# Reading a Nanobody Interface on a DUF5659 Domain

## The two chains

The target is a DUF5659 domain-containing protein from a candidate-phylum bacterium: MQAENSDYDNGYFTSSELSLCAALITLGFPLYSLDKTNPQKAVFVFKYTPDLDKTIEEFWSKQLRIEPISFFEAQRFVKSRIYGG

The starting binder is a nanobody of 116 residues: QVQLVESGGGLVQPRGSLRLSCAASGFTSSILYMSWYRQAPGKEREMVSTILISGGGTNYSDSVKGRFTISRDNAKNTVYLHMNSLKPEDTAVYYCNAFGRYGDPWGQGTQVTVSS

Predicted complex (target, then binder):
């Protein structure tokens, strides 16, 4: 778990946590941008909303419920964007 | 590898309804989700709604919740935005966007104008 790789900044949420980002995407939060300037550490950017913040809290407290095939698929797509890039 | 074409924009009266379409073509199996964004003159582009293509999860901005509905037709590789109870502040160019394995293409946009 790498919660320290996440930050809130000026209306955006950023994170390098792949599983968190895949979960957000699976629940319909679109990626605002993907920063691959450092190839060893991709940074995912989401537009901040209160619903996003609540979802992030549920993820870390193990309260989030996600359809598992959709989550696995989102992880595959996210990895493809990082690795292919 | 994926092309997106929006259609259905136009002039509509307040409280009216409109349906936008975004047809995807090319390597559509590479798409994870599609989104509608909009941009009014002098404003930043903002997310309106997002739908997962295979899982069906949806999300909406607060400004459109209860008025807009996003849906998909898998057979046509098309995503729709059903807009109801339209307001002058909904006037914008609406863009379709996809996120997928090989990129996140954008359509050219379609104008929606809600007349006063």
């Amino acid at each position: 778990m790498q919660a320290e790789n996440s930050d809130y900044d000026n209306g955006y949420f950023t994170s390098s946590e792949l599983s968190l980002c895949a979960a957000l995407i699976t629940l319909g939060f679109p990626l605002y941008s993907l920063d691959k300037t450092n190839p060893q550490k991709a940074v995912f950017v989401f537009k901040y909303t209160p619903d996003l913040d609540k979802t992030i809290e549920e993820f870390w407290s193990k309260q989030l419920r996600i359809e598992p095939i959709s989550f696995f698929e989102a992880q595959r797509f996210v990895k493809s964007r990082i690795y292919g890039g | 590898q994926v092309q997106l074409v929006e259609s259905g924009g136009g002039l509509v009266q307040p409280r009216g309804s409109l349906r936008l379409s975004c047809a995807a073509s090319g390597f559509t199996s590479s798409i994870l989700y599609m989104s509608w964004y909009r941009q009014a003159p002098g404003k930043e582009r903002e997310m309106v709604s997002t739908i997962l293509i295979s899982g069906g999860g949806t999300n909406y901005s607060d400004s459109v919740k209860g008025r807009f509905t996003i849906s998909r037709d898998n057979a046509k590789n098309t995503v729709y935005l059903h807009m109801n109870s339209l307001k002058p502040e909904d006037t914008a160019v609406y863009y379709c966007n996809a996120f997928g394995r090989y990129g996140d293409p954008w359509g050219q946009g379609t104008q929606v104008t809600v007349s006063s």

Every structure here, and every gain, loss or tie in binding, is a computed estimate and not a laboratory measurement. Residues are numbered sequentially along each chain as shown, so binder positions don't follow an antibody numbering scheme.

## The site

The modelled site on the target has a greasy middle and a charged rim. I25 and T26 end a helix, and the loop after them carries G28, P30 and L31. A second helix lines up E73, A74, R76, F77, S80 and R81. D51 sits off to one side.

The starting binder covers this surface with all three of its variable loops. From CDR1, L32 rests on I25, E73, A74 and F77, while Y33 sits against I25 and P30 and its side chain hydrogen-bonds to the backbone of L31. From CDR2, T50 lies on G28 and P30, L52 on T26, and N59 on G28, with a side-chain hydrogen bond to that glycine's backbone. S54 hydrogen-bonds to E73. From CDR3, F99 covers L31 and R81, and D104 forms a salt bridge with R81. In the framework, M47 meets P30 and K65 pairs with D51.

Each variant below changes the baseline, meaning the best design so far. Try to answer each question before reading on.

## The tip of CDR3

The first substitution is Y to G at position 102. In the baseline, Y102 only grazes the target's R81. Could I trouble you to assess whether losing this side chain makes a better or a worse binder?

Prediction: a better binder. The variant becomes the new baseline. G102 has no steady contact with the target, so no new interaction explains the gain. One inference is that a bulky aromatic side chain was earning little here.

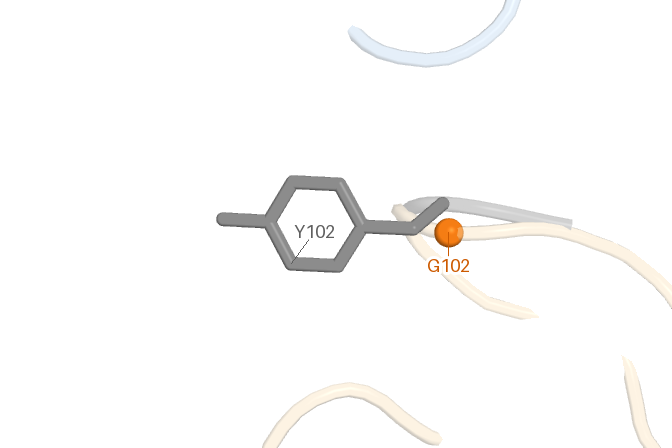
Y to G at position 102, with the old side chain gray and the new residue orange; target residues would be blue, but none is close enough to be drawn. Each close-up shows one of several predicted models, with close polar atoms joined by dashes; a bond that most other predictions lack is treated as absent in the text.

## CDR2 and CDR1 over the first helix and its loop

The next substitution is L to K at position 52, in CDR2. L52 rests on the target's T26. Does the L52K variant lose affinity for the target?

Prediction: yes, by a wide margin, and the baseline stays. The model gives no dependable placement for this variant, so K52's contacts can't be read. The likely reason is that a charged side chain replaces a greasy one at a close-packed spot.

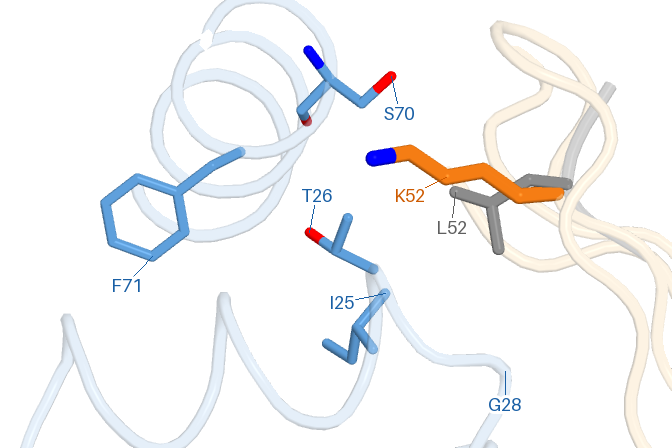
L to K at position 52, laid onto the earlier design's pose, near I25, T26 and G28 of the target.

Now Y to D at position 33, in CDR1. Y33 covers I25 and P30 and bonds through its side chain to the backbone of L31. True or false: Y33D makes the binder a weaker binder of the target.

Prediction: true, and much weaker. The baseline is unchanged, and the variant's pose is too uncertain to show what D33 touches. Aspartate is small, charged and has no ring, so it probably can't replace tyrosine's cover over I25 and P30.

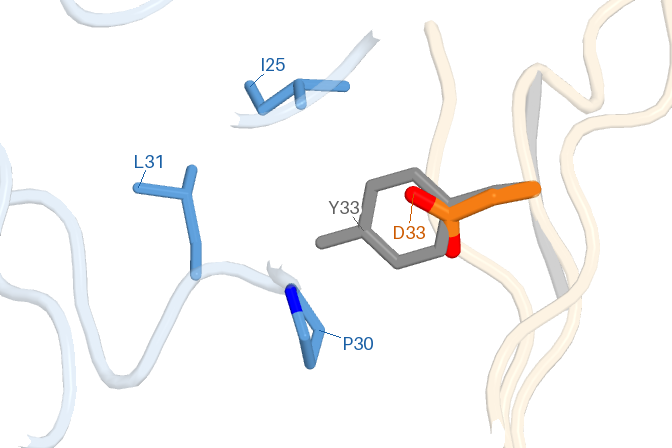
Y to D at position 33, laid onto the earlier design's pose, beside I25, P30 and L31 of the target.

The same tyrosine changes again, this time with a partner: Y to E at position 33 and G to P at position 100. Y33 has the contacts just described, and G100, in CDR3, lightly brushes F77 and R81. Does the pair make a better or a worse binder?

Prediction: a far worse binder, so the baseline holds. Neither new residue can be placed with confidence. Glutamate is longer than aspartate but still charged and ringless, which may matter at position 33. The proline may also do harm, and this variant can't separate the two.

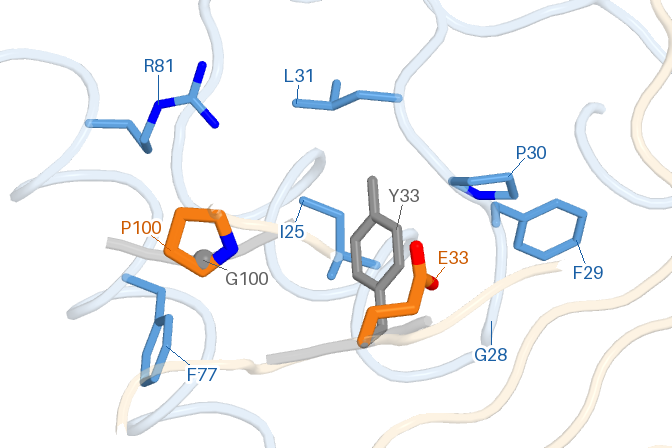
Y to E at position 33 and G to P at position 100, laid onto the earlier design's pose, with P30, L31, F77 and R81 among the target residues drawn.

Back in CDR2, the substitution is G to S at position 55. G55 lies at the edge of the interface, with only a light touch on the target's S70. Does the G55S variant lose affinity for the target?

Prediction: no, it gains affinity, and S55 joins the baseline. The new serine meets S70 as lightly as the glycine did. The contacts therefore don't account for the improvement, though a small polar residue is at least compatible with a polar neighbor.

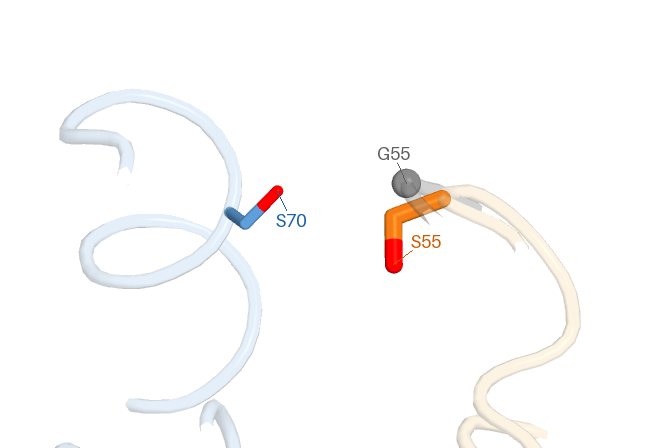
G to S at position 55, near S70 of the target.

## CDR3 and CDR1 over the second helix

Two CDR3 glycines change together: G to A at position 100 and G to D at position 103. G100 skims F77 and R81, and G103 skims R81. True or false: the pair makes the binder a weaker binder of the target.

Prediction: true, and by a large margin, so neither edit is kept. A100 still grazes R81 but no longer reaches F77, and D103 grazes R81 as G103 did. Such small changes don't explain so large a drop. Nor is it clear which edit is responsible, even though an acid near an arginine looks favorable on paper.

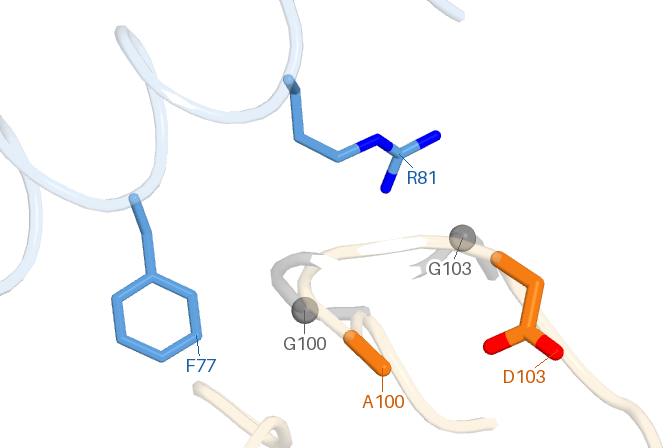
G to A at position 100 and G to D at position 103, near F77 and R81 of the target.

In CDR1, the substitution is L to I at position 32. L32 sits against A74 and F77. The two side chains have the same atoms in a different arrangement. Is the result a better or a worse binder?

Prediction: a far worse binder, and leucine stays in the baseline. No trustworthy set of contacts emerges for I32. Since size and greasiness are nearly equal, the inference is that this spot is sensitive to side-chain shape.

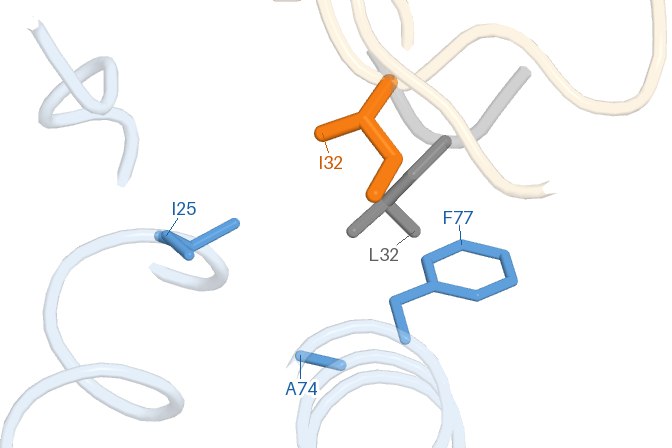
L to I at position 32, near I25, A74 and F77 of the target.

## The far end of CDR2

The substitution is N to F at position 59. N59 lies on G28, and its side chain hydrogen-bonds to that residue's backbone. Does the N59F variant lose affinity for the target?

Prediction: yes, a great deal, and the baseline stands. The model can't settle on a pose. Phenylalanine's side chain can't form hydrogen bonds, so the link to G28 can't be kept, and its extra bulk may not fit.

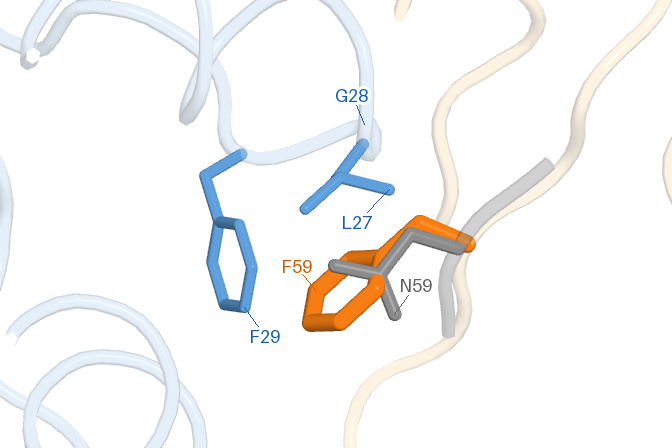
N to F at position 59, laid onto the earlier design's pose, near L27, G28 and F29 of the target.

N59 changes once more, now N to D, together with G to Y at position 100. N59 holds G28 as before, and G100 has its slight contacts with F77 and R81. True or false: this pair makes the binder a weaker binder of the target.

Prediction: true, and far weaker. The baseline is kept, and the placement of both new residues is unreliable. Aspartate is close to asparagine in size but carries a negative charge, which may upset the bond to G28. The large tyrosine at position 100 could equally be to blame.

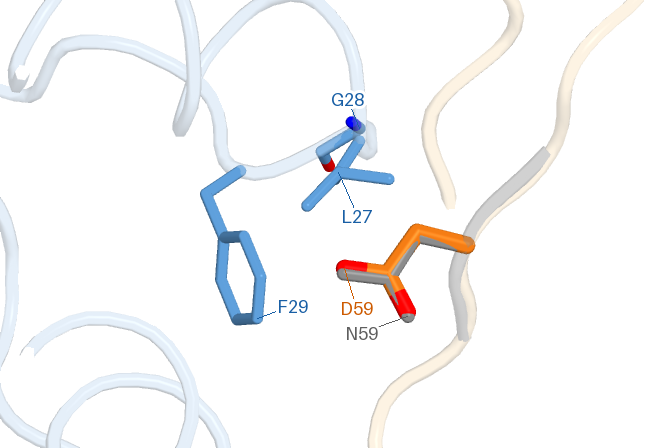
N to D at position 59 and G to Y at position 100, laid onto the earlier design's pose, with L27, G28 and F29 of the target drawn.

## Along CDR1

Position 33 returns with Y to S. Y33 still spans I25 and P30 and bonds to the backbone of L31. Serine is uncharged and keeps a hydroxyl group. Better or worse?

Prediction: much worse, and tyrosine remains in the baseline. Again the modelled complex is too unsure for contacts to be assigned. Serine lacks the ring, so the probable loss is the broad cover over I25 and P30, and its short side chain may not reach L31.

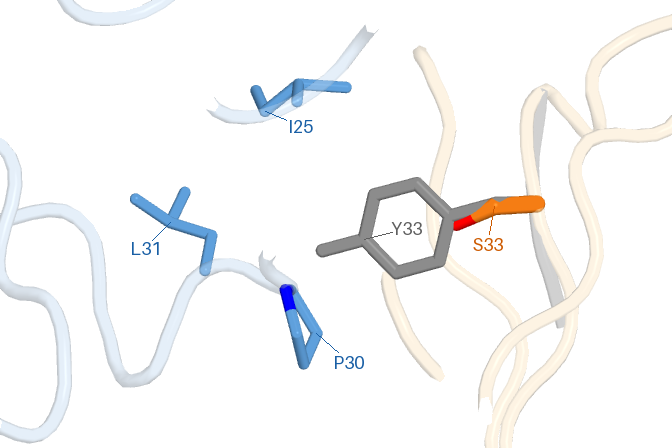
Y to S at position 33, laid onto the earlier design's pose, beside I25, P30 and L31 of the target.

The next substitution is S to L at position 35, where S35 makes only slight contact with the target's P30. Does the S35L variant lose affinity for the target?

Prediction: yes, heavily, and the baseline doesn't change. L35 has no reliable position in the model. Leucine is greasy, as is P30, but it is also much larger than serine, so crowding is a reasonable guess.

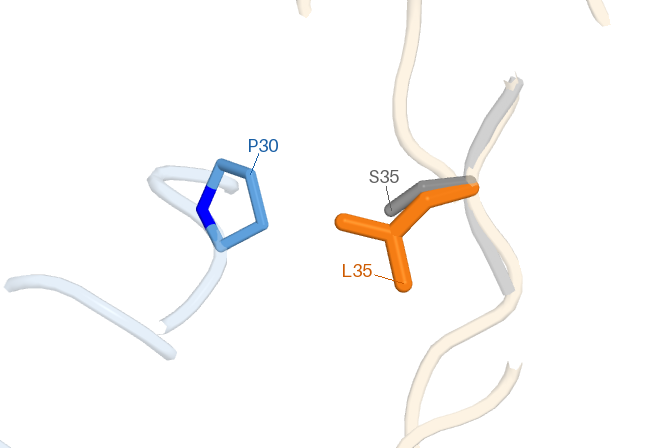
S to L at position 35, laid onto the earlier design's pose, near P30 of the target.

Two arginines now enter CDR1 together: S to R at position 30 and L to R at position 32. S30 brushes F77, and L32 rests on A74 and F77. True or false: the pair makes the binder a weaker binder of the target.

Prediction: true, and far weaker, so both are dropped. Neither arginine can be placed with confidence. A long, charged side chain is a poor match for the greasy surface under L32, though the pair doesn't show how much each edit costs.

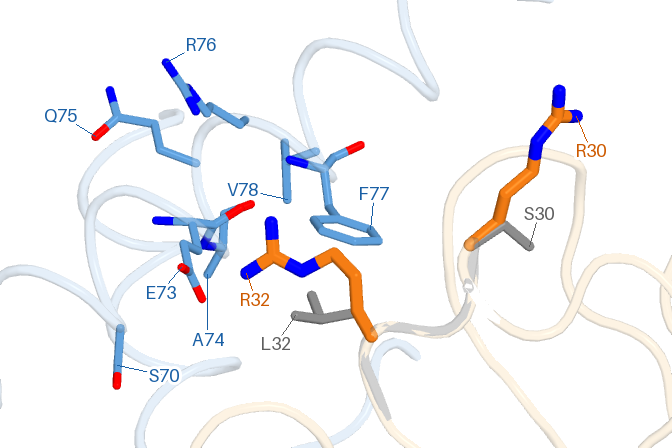
S to R at position 30 and L to R at position 32, laid onto the earlier design's pose, near E73, A74, R76 and F77 of the target.

Position 32 next changes from L to Y. The leucine's contacts are the same, with A74 and F77. Does an aromatic residue here give a better or a worse binder?

Prediction: a far worse binder, and the baseline keeps L32. The model offers no firm contacts for Y32. Tyrosine is larger than leucine and has a polar end, and either property could spoil the fit.

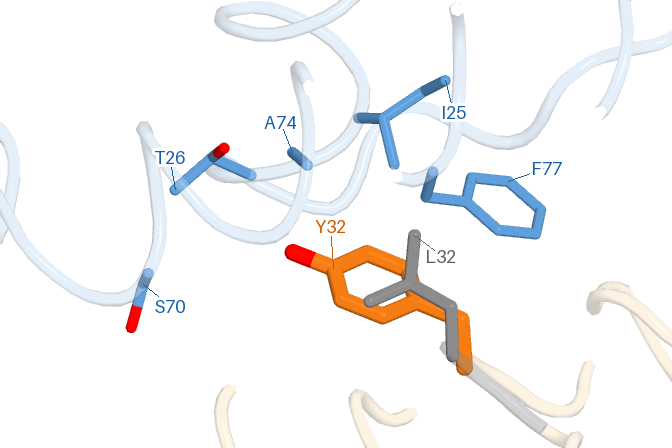
L to Y at position 32, near I25, T26, A74 and F77 of the target.

The following pair joins two loops: I to Y at position 31, in CDR1, and F to N at position 99, in CDR3. I31 lightly meets F77, while F99 covers L31 and R81. Does this variant lose affinity for the target?

Prediction: yes, a large loss, and the baseline is retained. The complex isn't modelled with any certainty. Swapping F99's greasy ring for a small polar side chain is a plausible cause, but I31Y came with it and can't be cleared.

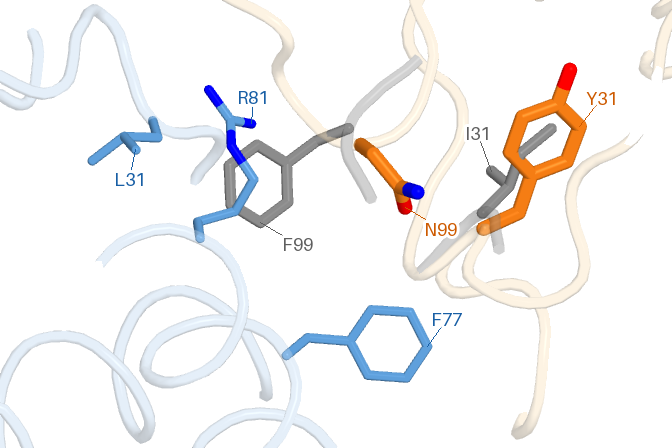
I to Y at position 31 and F to N at position 99, laid onto the earlier design's pose, near L31, F77 and R81 of the target.

## The middle of CDR2, with a CDR1 neighbor

The substitutions are M to V at position 34, in CDR1, and G to I at position 57, in CDR2. Neither M34 nor G57 has a steady contact with the target. True or false: the pair makes the binder a weaker binder of the target.

Prediction: false, it becomes a stronger binder, and both edits enter the baseline. I57 now lies against the target's L27, while V34 still touches nothing steadily. A new greasy contact is a likely contributor, but the edits were made together, so M34V may matter too.

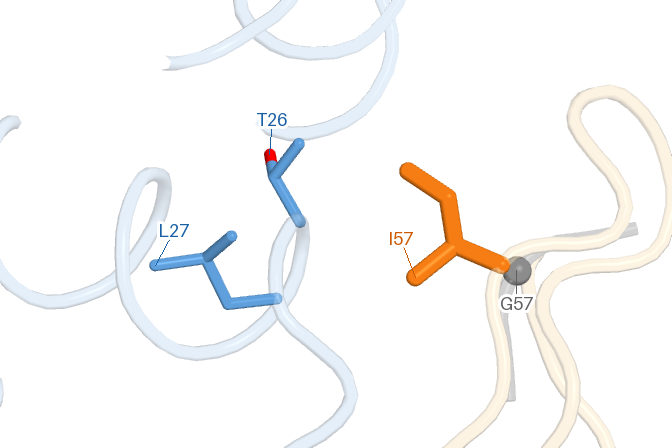
G to I at position 57, near T26 and L27 of the target.

## CDR3 beside R81

Here the substitution is G to Q at position 100, by itself. In the current baseline, G100's backbone hydrogen-bonds to the target's R81. Is the G100Q variant a better or a worse binder?

Prediction: a worse binder, though the drop isn't among the large ones. The baseline keeps its glycine. Q100 only skims F77 and R81, and the backbone bond is gone. The added side chain may hold the loop away from its earlier position.

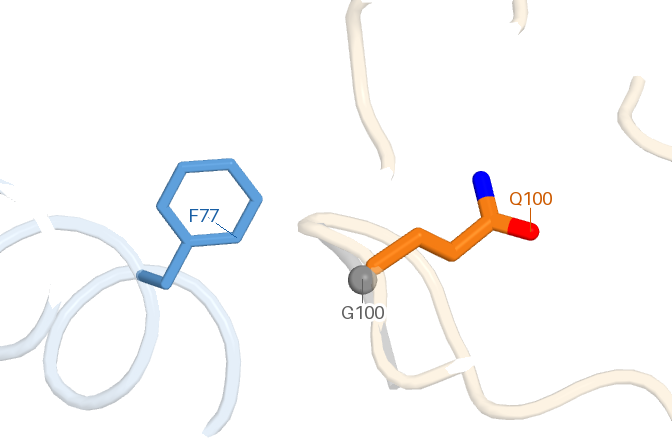
G to Q at position 100, near F77 of the target.

## CDR1 at the center of the site

Y to A at position 33 trims the side chain to a stub. Y33 has its usual contacts: I25, P30 and the backbone of L31. Does the Y33A variant lose affinity for the target?

Prediction: yes, by a wide margin, and the baseline stays. The pose is again unreliable. Alanine has neither the ring nor any side-chain group to bond with L31, so both of tyrosine's roles go unfilled.

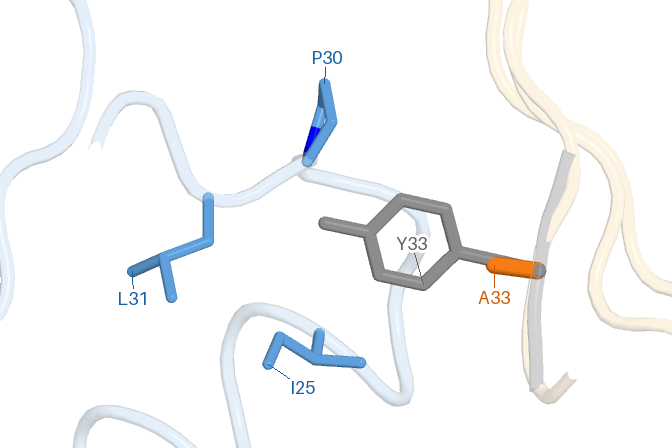
Y to A at position 33, laid onto the earlier design's pose, beside I25, P30 and L31 of the target.

The substitution L to F at position 32 swaps one greasy residue for a larger one. L32 sits on I25, E73, A74 and F77. True or false: L32F makes the binder a weaker binder of the target.

Prediction: true, and much weaker, so the baseline stands. F32 meets the same four target residues, yet T50, in CDR2, loses its contact with G28. Perhaps the bulkier ring shifts the fit nearby, though that one lost contact hardly explains the whole drop.

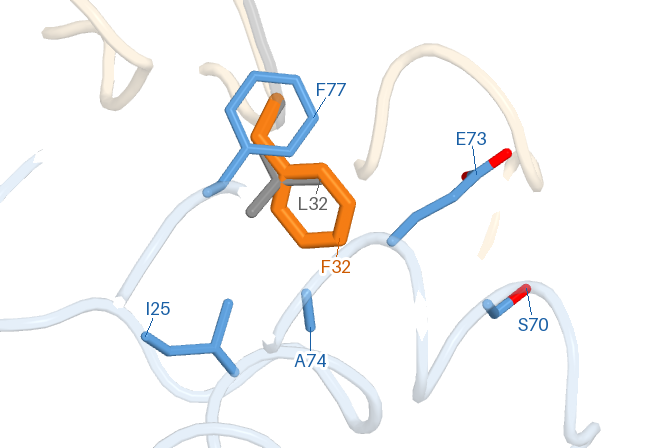
L to F at position 32, near I25, E73, A74 and F77 of the target.

## The whole interface

The best design overall is the last baseline, which carries Y102G, G55S, M34V and G57I. It is predicted to bind far better than the starting binder, and its interface is modelled with confidence.

The final binder: QVQLVESGGGLVQPRGSLRLSCAASGFTSSILYVSWYRQAPGKEREMVSTILISSGITNYSDSVKGRFTISRDNAKNTVYLHMNSLKPEDTAVYYCNAFGRGGDPWGQGTQVTVSS

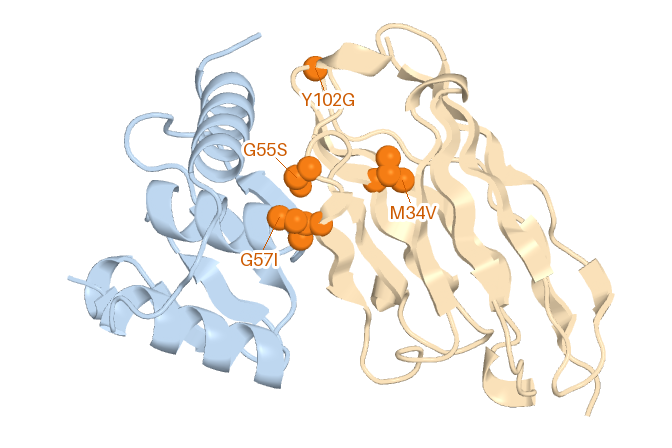
The whole final complex, with the target pale blue, the binder pale orange and the side chains that differ from the start shown as orange spheres.

## What this target wants from a binder

The predictions favor a tightly fitted, greasy center. Position 32 wants leucine, facing I25, A74 and F77. Isoleucine, tyrosine and phenylalanine all fare far worse there, as does arginine alongside S30R, so greasiness alone isn't enough. Position 33 wants tyrosine. Alanine, serine and aspartate each cost a great deal, as does glutamate alongside G100P, and what all four lack is the aromatic ring.

Around that center, position 52 favors leucine over lysine against T26. Position 59 favors asparagine, which bonds to the backbone of G28. Phenylalanine fails there, and aspartate fails in company with G100Y. Position 35 favors a small serine over leucine. F99 appears useful over L31 and R81, although its only test also changed I31.

Glycine looks best at position 100, where glutamine alone is worse and alanine, proline and tyrosine each fail alongside another edit. Glycine also suits position 102. At the edge of CDR2, serine at 55 is favored, and isoleucine at 57 offers L27 a greasy partner, with the caution that it arrived with M34V.

Charge belongs on the rim. The modelled salt bridges of K65 with D51, D104 with R81 and E44 with K47 are sensible to keep, though none was tested by substitution. Binder residues D62 and R101 sit near like charges, D51 and R76, and remain open questions. The things to avoid are charge or extra bulk in the greasy center, and the assumption that similar residues are interchangeable there.